# Substitutions in a nanobody against uroporphyrin-III methyltransferase

The target is uroporphyrin-III methyltransferase, or possibly one domain of it. The site combines a helical surface with neighboring strands, mixing hydrophobic and charged side chains.

Target sequence: MFRIKRVYEPRTRSDGQRFLVERLWPRGIKKEALAQDAWIKEVAPSTQLRQWFGHRVERWEPFMQRYRHELDANQDAWKPLLEAGRHGTVTLLYSARDVEHNGALVLRDYLAARAHR

Starting nanobody (VHH): QVQLVESGGGSVQAGGSLRLSCAASGSKGGFLALGWFRQAPGKEREGVAALISIGSKTYYANSVKGRFTVSLDNAKNTVYLQMNSLKPEDTALYYCAASHRLSSDLGSPEAYSYWGQGTQVTVSA

This is the structural model for those sequences.
Amino acid sequence: MFRIKRVYEPRTRSDGQRFLVERLWPRGIKKEALAQDAWIKEVAPSTQLRQWFGHRVERWEPFMQRYRHELDANQDAWKPLLEAGRHGTVTLLYSARDVEHNGALVLRDYLAARAHR
Amino acid sequence: QVQLVESGGGSVQAGGSLRLSCAASGSKGGFLALGWFRQAPGKEREGVAALISIGSKTYYANSVKGRFTVSLDNAKNTVYLQMNSLKPEDTALYYCAASHRLSSDLGSPEAYSYWGQGTQVTVSA
């Protein structure tokens, strides 16, 4: 089971295992305060893709397509997450303000679709 | 039905080297943690070396630091233990272990859900 949560929301036991899926450490959070099980920079959107998107909602559809292509080419970064989500809850932590247009949403849906296979 | 199959054990003189392999099967996506443990007769099982498959974090027991190296080949789903400068006290049955969950203590047997049957390493003086 895969969930997403902003890094600024409190940790709960229902989160299960917690993974930070950003390339940069979130501003304003000390490392011990986030309580992530791992920080997985390599699964996040590339720096170029993130900068190109630039929180421009009109680019959302092509952003999702490009990010899925990056994930297809980087299977070692997410396959163990996929399997962990079959055995329990996995929460993907993200920092973006826009809760409806962010990389963690795309990753969650990507993993959930593949868990059914 | 996860299976972990160790190989590469054997007998060697002190100062020699061995490379252990652990082939993992029966998991569609692989594991988050993989490691090597050992047990000598009359002793408790102890962590030797471990890694996280999605990152660079590793664990080494103090007694093996600088001599042993753990690594993972994702394409083959195989974890390795390169053992150099072997000593008689390294003599033990070596086990491969894996988990879909991360623990703060990668060297603890309780961190792992799946275990191989072990491969014997014998180091003579």

Numbering is sequential along each chain, not by an antibody scheme. The binder's CDR1 faces the target helix carrying P80 and E83, CDR2 lies near target I40, and CDR3 reaches strand residue Q17.

All complexes here are modeled, and all binding outcomes are predictions rather than measurements. Each variant is made from, and compared with, the parent sequence, meaning the best design so far.

## Variant 1: G30→H + F31→S + I54→R

In CDR1, G30 and F31 graze target E83 and P80, respectively, while I54 in CDR2 packs against target I40, A77, P80 and L81. The combination is predicted to be strongly deleterious and yields no reliable pose. Placing a charged arginine on a hydrophobic patch is a plausible cause, though the CDR1 substitutions may contribute.

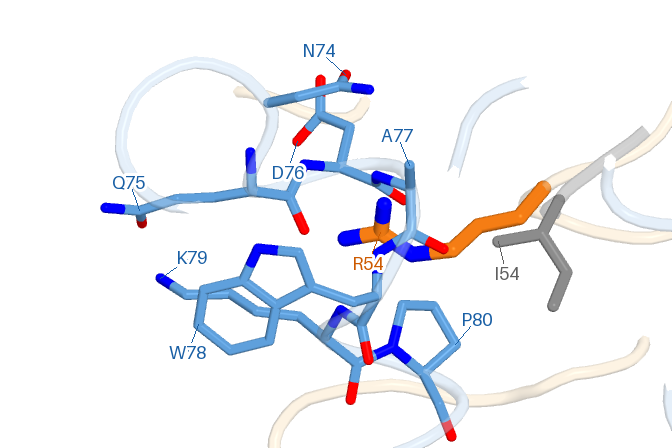
I54→R overlaid on the parent's pose near target D76, A77 and P80, with the old side chain gray, the new one orange and target residues blue. Only one of the repeated predictions is pictured each time, with dashes for its possible hydrogen bonds; a bond that most other predictions lack is treated as absent in the text.

## Variant 2: L32→I + R101→S

Binder L32 (CDR1) rests on target F19, P80 and A84, and R101 (CDR3) lies against target Q17. This pair is predicted to be highly deleterious, with no dependable placement. Isoleucine branches closer to the backbone than leucine and may fit poorly, while serine may be too short to cover Q17.

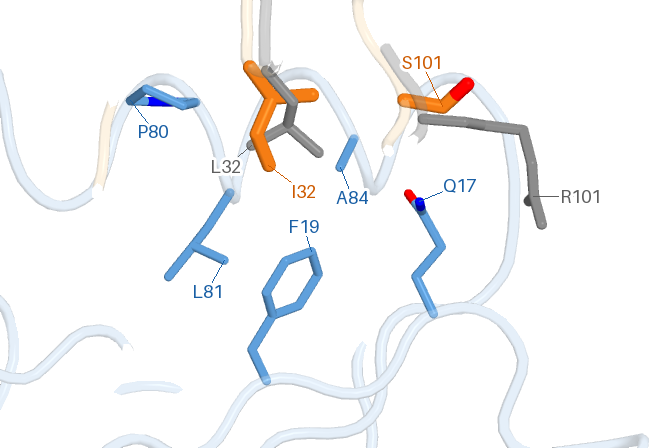
L32→I + R101→S with target Q17, F19, P80 and A84.

## Variant 3: L32→F + H100→F

Binder L32, seated around target F19, changes together with H100 in CDR3, which packs on target E83 and hydrogen-bonds to H87 and, through backbone, Q17. The predicted effect is severely deleterious, and the pose becomes uncertain. Phenylalanine could crowd the leucine's space, and it cannot reproduce histidine's side-chain hydrogen bond.

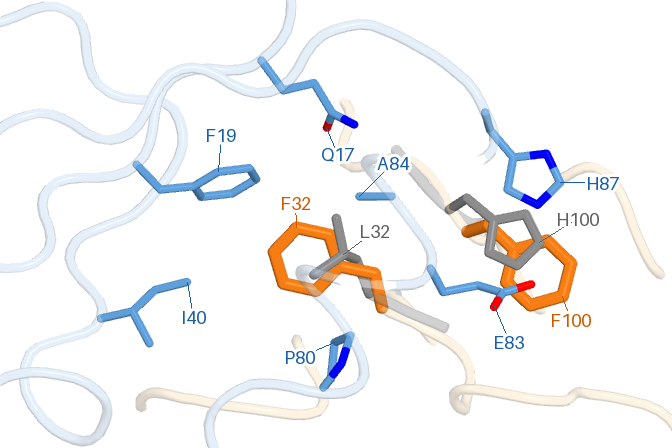
L32→F + H100→F among target F19, P80, E83 and H87.

## Variant 4: S27→T + G29→I

In CDR1, S27 only brushes target E83, whereas G29 makes a backbone hydrogen bond to it. These substitutions are predicted to be strongly deleterious, leaving no trustworthy complex. A bulky hydrophobe may sit badly beside the glutamate, but the contacts do not settle the cause.

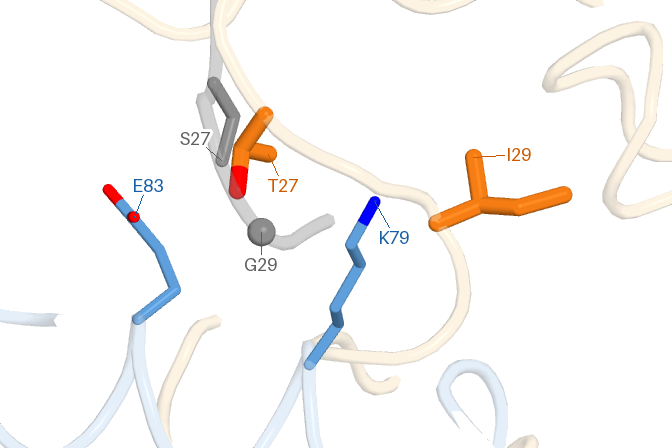
G29→I + S27→T overlaid on the parent's pose beside target K79 and E83.

## Variant 5: K28→W + R101→G + L102→N

Binder K28 (CDR1) sits near the like-charged target R86 and hydrogen-bonds to the target's R117 backbone. In CDR3, R101 leans on target Q17, while L102 makes a backbone hydrogen bond to Q17 and packs on target D37. The set is predicted to be highly deleterious, without a settled pose. Lost CDR3 packing may outweigh any relief from removing the lysine's charge.

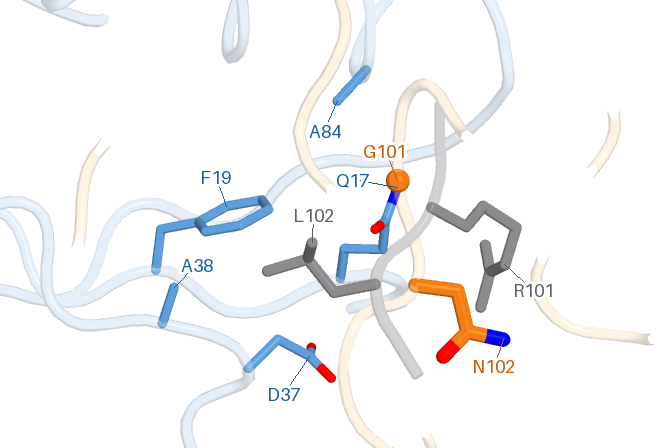
L102→N + R101→G near target Q17, F19 and D37.

## Variant 6: K28→D + G29→T + L102→F

Here the binder replaces the lysine near target R86, the glycine bonded to target E83 and the leucine against target D37. Together, the changes are predicted to be severely deleterious, and no credible pose emerges. Aspartate should complement R86, so the trouble may lie with threonine or phenylalanine, which this variant cannot separate.

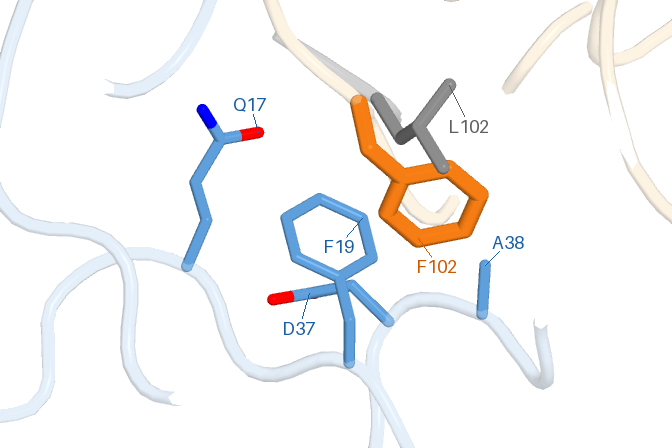
L102→F beside target Q17, F19, D37 and A38.

## Variant 7: G29→S + A33→T

Both positions are in CDR1, where G29 bonds through its backbone to target E83 and A33 has no consistent target contact. A strongly deleterious effect is predicted, with the binder's placement unresolved. The contacts offer no clear explanation, although a larger residue at 33 could shift neighboring L32.

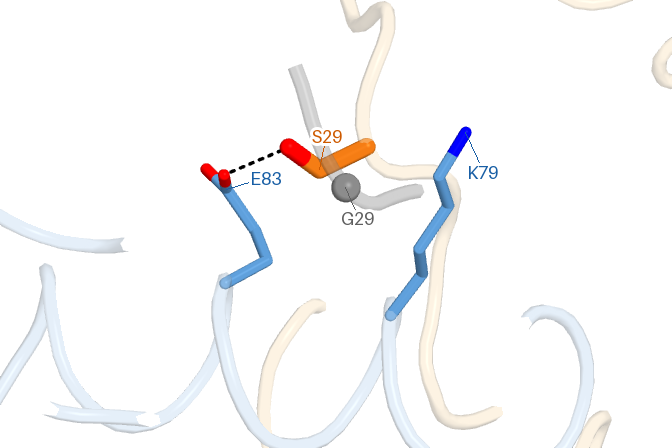
G29→S near target K79 and E83.

## Variant 8: G29→N + F31→L + I54→N

Binder G29 hydrogen-bonds to target E83, F31 skims target P80, and I54 covers the patch around target I40. This variant is predicted to be highly deleterious and has no reliable pose. As in variant 1, a polar residue at 54 may forfeit hydrophobic packing, but both variants also replace F31.

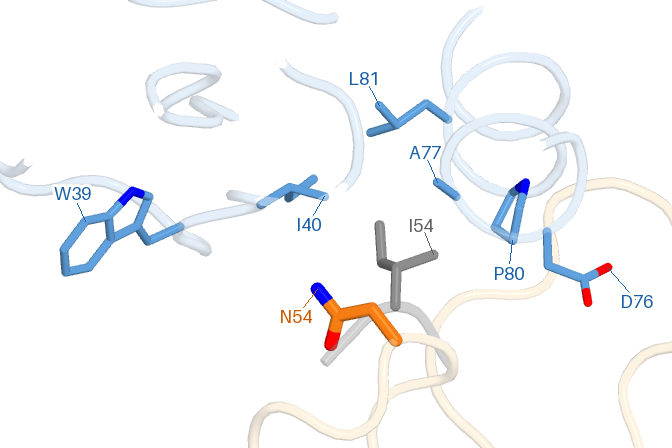
I54→N overlaid on the parent's pose near target I40, A77, P80 and L81.

## Variant 9: G29→S + L102→F

In the parent sequence, binder G29 and L102 make backbone hydrogen bonds to target E83 and Q17, respectively. Replacing both is predicted to be strongly deleterious, with no convincing complex. The phenyl ring may be too large for the leucine's position, though G29→S also appears in unfavorable variant 7.

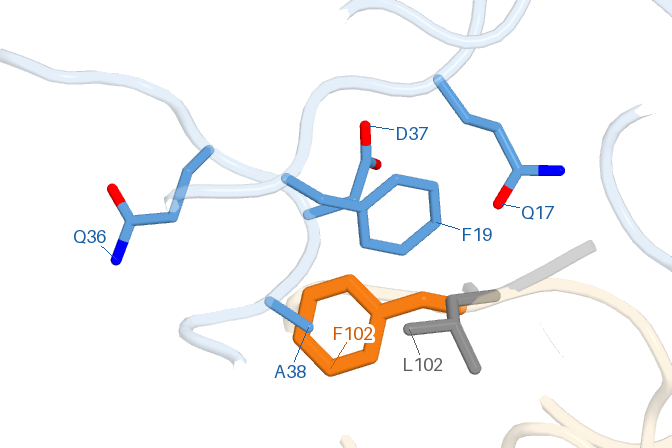
L102→F with target Q17, F19, Q36 and D37.

## Variant 10: G29→T + H100→Y + L102→F

Binder G29 and H100 both contact target E83, H100 also bonds to target H87, and L102 lies on target D37. The prediction is severely deleterious, and the pose is indeterminate. Larger rings could push CDR3 away from Q17, disrupting its backbone hydrogen bonds.

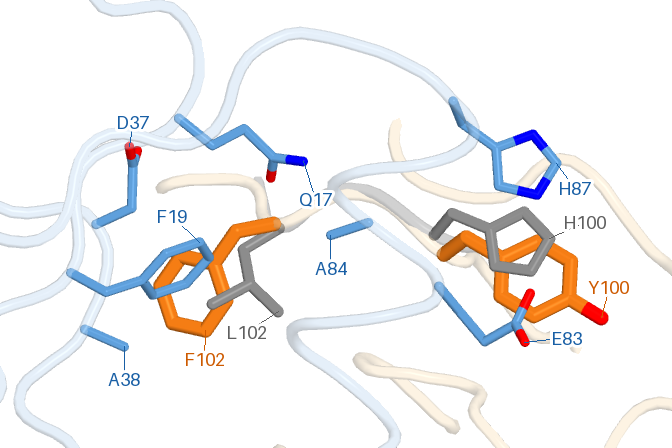
H100→Y + L102→F among target Q17, F19, D37, E83 and H87.

## Variant 11: K28→D + G29→T + G30→A

Within CDR1, K28 lies near target R86 and bonds to the R117 backbone, G29 bonds to target E83, and G30 grazes E83. This combination is predicted to be beneficial and becomes the parent sequence.

Binder A30 now packs on target K79 and P80. D28 removes the like-charge pairing with R86 but introduces one with E83, and T29 has no consistent contact. Added packing and a less flexible loop may explain the gain. Variant 6 shares D28 and T29, suggesting that it suffers from L102→F, from lacking A30, or both.

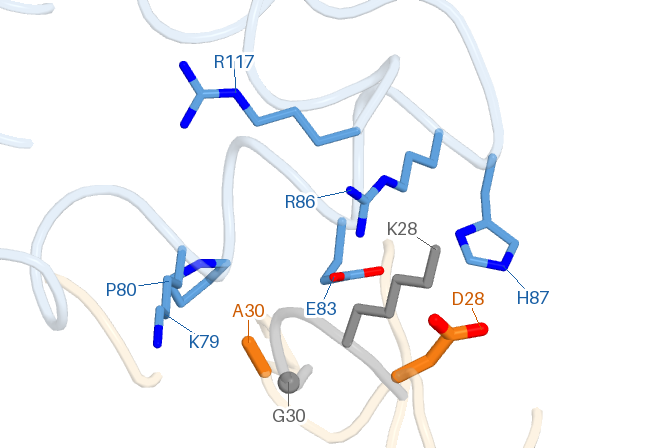
K28→D + G30→A with target K79, P80, E83 and R86.

## Variant 12: R101→G + L102→D

In the new parent sequence, binder R101 only grazes target Q17, while L102 keeps its backbone bond to Q17 and packs on target F19 and D37. The pair is predicted to be highly deleterious, giving no dependable pose. Aspartate probably sacrifices packing on F19 and repels D37, and glycine may loosen the loop.

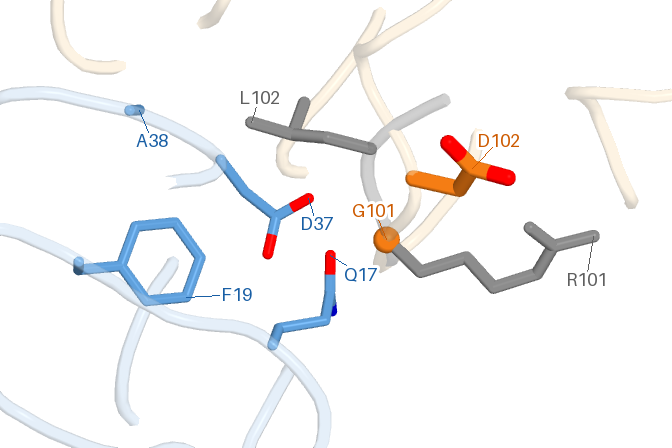
L102→D + R101→G overlaid on the parent's pose near target Q17, F19 and D37.

## Variant 13: I54→Y + G55→N

In CDR2, I54 packs on target I40, A77, P80 and L81, whereas G55 makes no lasting contact. These changes are predicted to be strongly deleterious, and the binder cannot be placed reliably. Tyrosine may be too large for the patch, though the asparagine's role is not isolated.

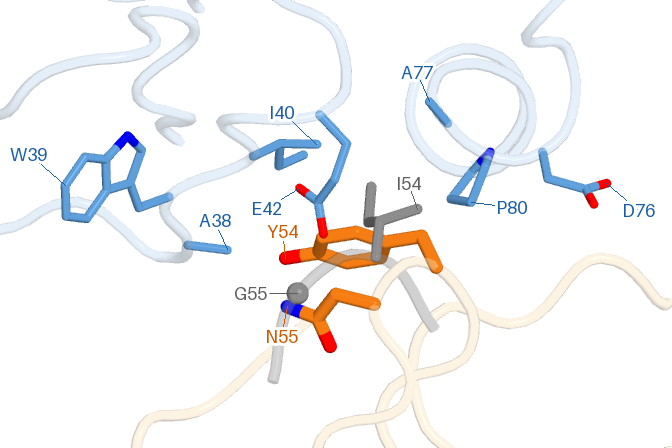
I54→Y + G55→N near target W39, I40, A77 and P80.

## Variant 14: G55→N + R101→H

Binder G55 has no regular target partner, and R101 makes only glancing contact with target Q17. The two substitutions are predicted to be beneficial, and this variant becomes the parent sequence.

Binder N55 hydrogen-bonds to the backbone of target W39, and H101 packs on Q17. Elsewhere, binder T29 and A30 gain backbone hydrogen bonds to target E83, and A30 also packs on it, while I54 loses target A77 and L81. The binder seems to settle differently, and either substitution could be responsible. Since N55 is accommodated here, I54→Y is the likelier problem in variant 13.

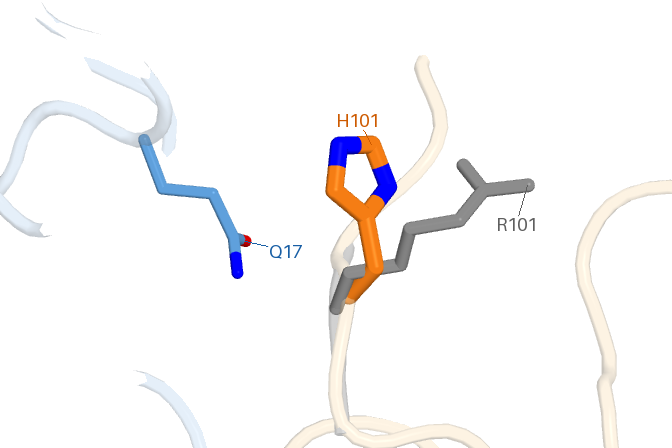
R101→H beside target Q17.

## Variant 15: S53→E + L102→V + Y114→V

Binder S53 (CDR2) and Y114 (CDR3) lightly touch target P80 and H87, respectively, and L102 packs on target F19 and D37. A severely deleterious outcome is predicted, with no credible pose. Valine at 102 may fall short of F19, and glutamate would bring charge toward a hydrophobic surface.

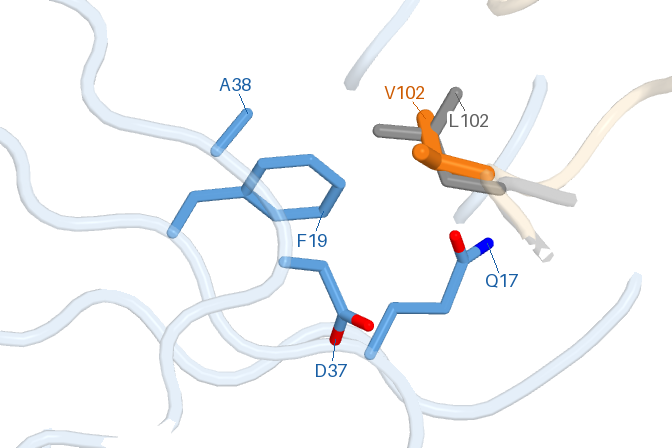
L102→V overlaid on the parent's pose near target Q17, F19 and D37.

## Variant 16: T29→G + A30→G + H101→R

Binder T29 and A30 make backbone hydrogen bonds to target E83, A30 packs on K79, P80 and E83, and H101 rests on target Q17. Restoring the starting residues is predicted to be deleterious, though less so than the other setbacks.

Binder R101 still packs on Q17, but the glycines only skim the helix. Binder D28 also loses its contact with E83 and the salt bridge it makes to target R86 in the parent sequence. The losses cluster in CDR1, suggesting that T29 and A30 help position that loop.

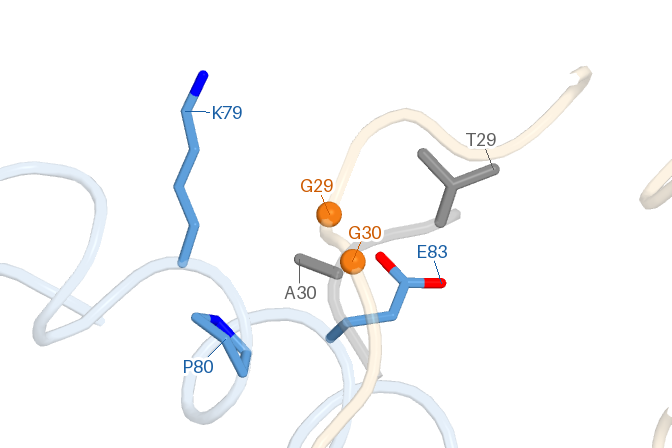
A30→G + T29→G beside target K79, P80 and E83.

## The resulting design

Variant 14 is the best overall, carrying K28→D + G29→T + G30→A + G55→N + R101→H. It is predicted to be far better than the starting nanobody, and its interface is modeled with confidence.

Final sequence: QVQLVESGGGSVQAGGSLRLSCAASGSDTAFLALGWFRQAPGKEREGVAALISINSKTYYANSVKGRFTVSLDNAKNTVYLQMNSLKPEDTALYYCAASHHLSSDLGSPEAYSYWGQGTQVTVSA

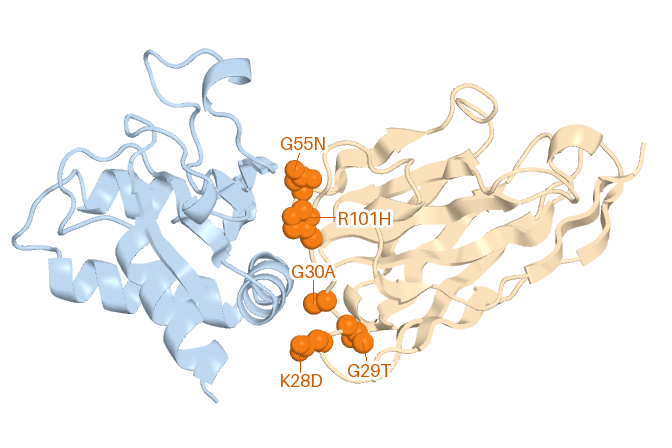
The final complex, with the target pale blue, the binder pale orange and side chains that differ from the start as orange spheres.

## What this target wants from a binder

The predictions favor aliphatic side chains at binder 32, 54 and 102. L32 covers target F19, P80 and A84, I54 covers F19, I40 and P80, and L102 covers F19 and D37. Every variant replacing one of them fares much worse, although always with other substitutions present.

Along the target helix, the models favor an acidic D28, which pairs with R86 and hydrogen-bonds to H87 despite nearby E83. Compact T29 and A30 bond to E83 through their backbones, with A30 adding packing, and framework N74 rests on target D76. Toward the strands, the favored binder residues are polar: N55 for the target's W39 backbone, H101 against Q17, and H100 spanning Q17, E83 and H87.

The predictions argue against charged, polar or aromatic replacements at binder 54 and 102, reshaping L32, larger rings at 100, very small residues at 101, and a return to paired glycines at 29 and 30.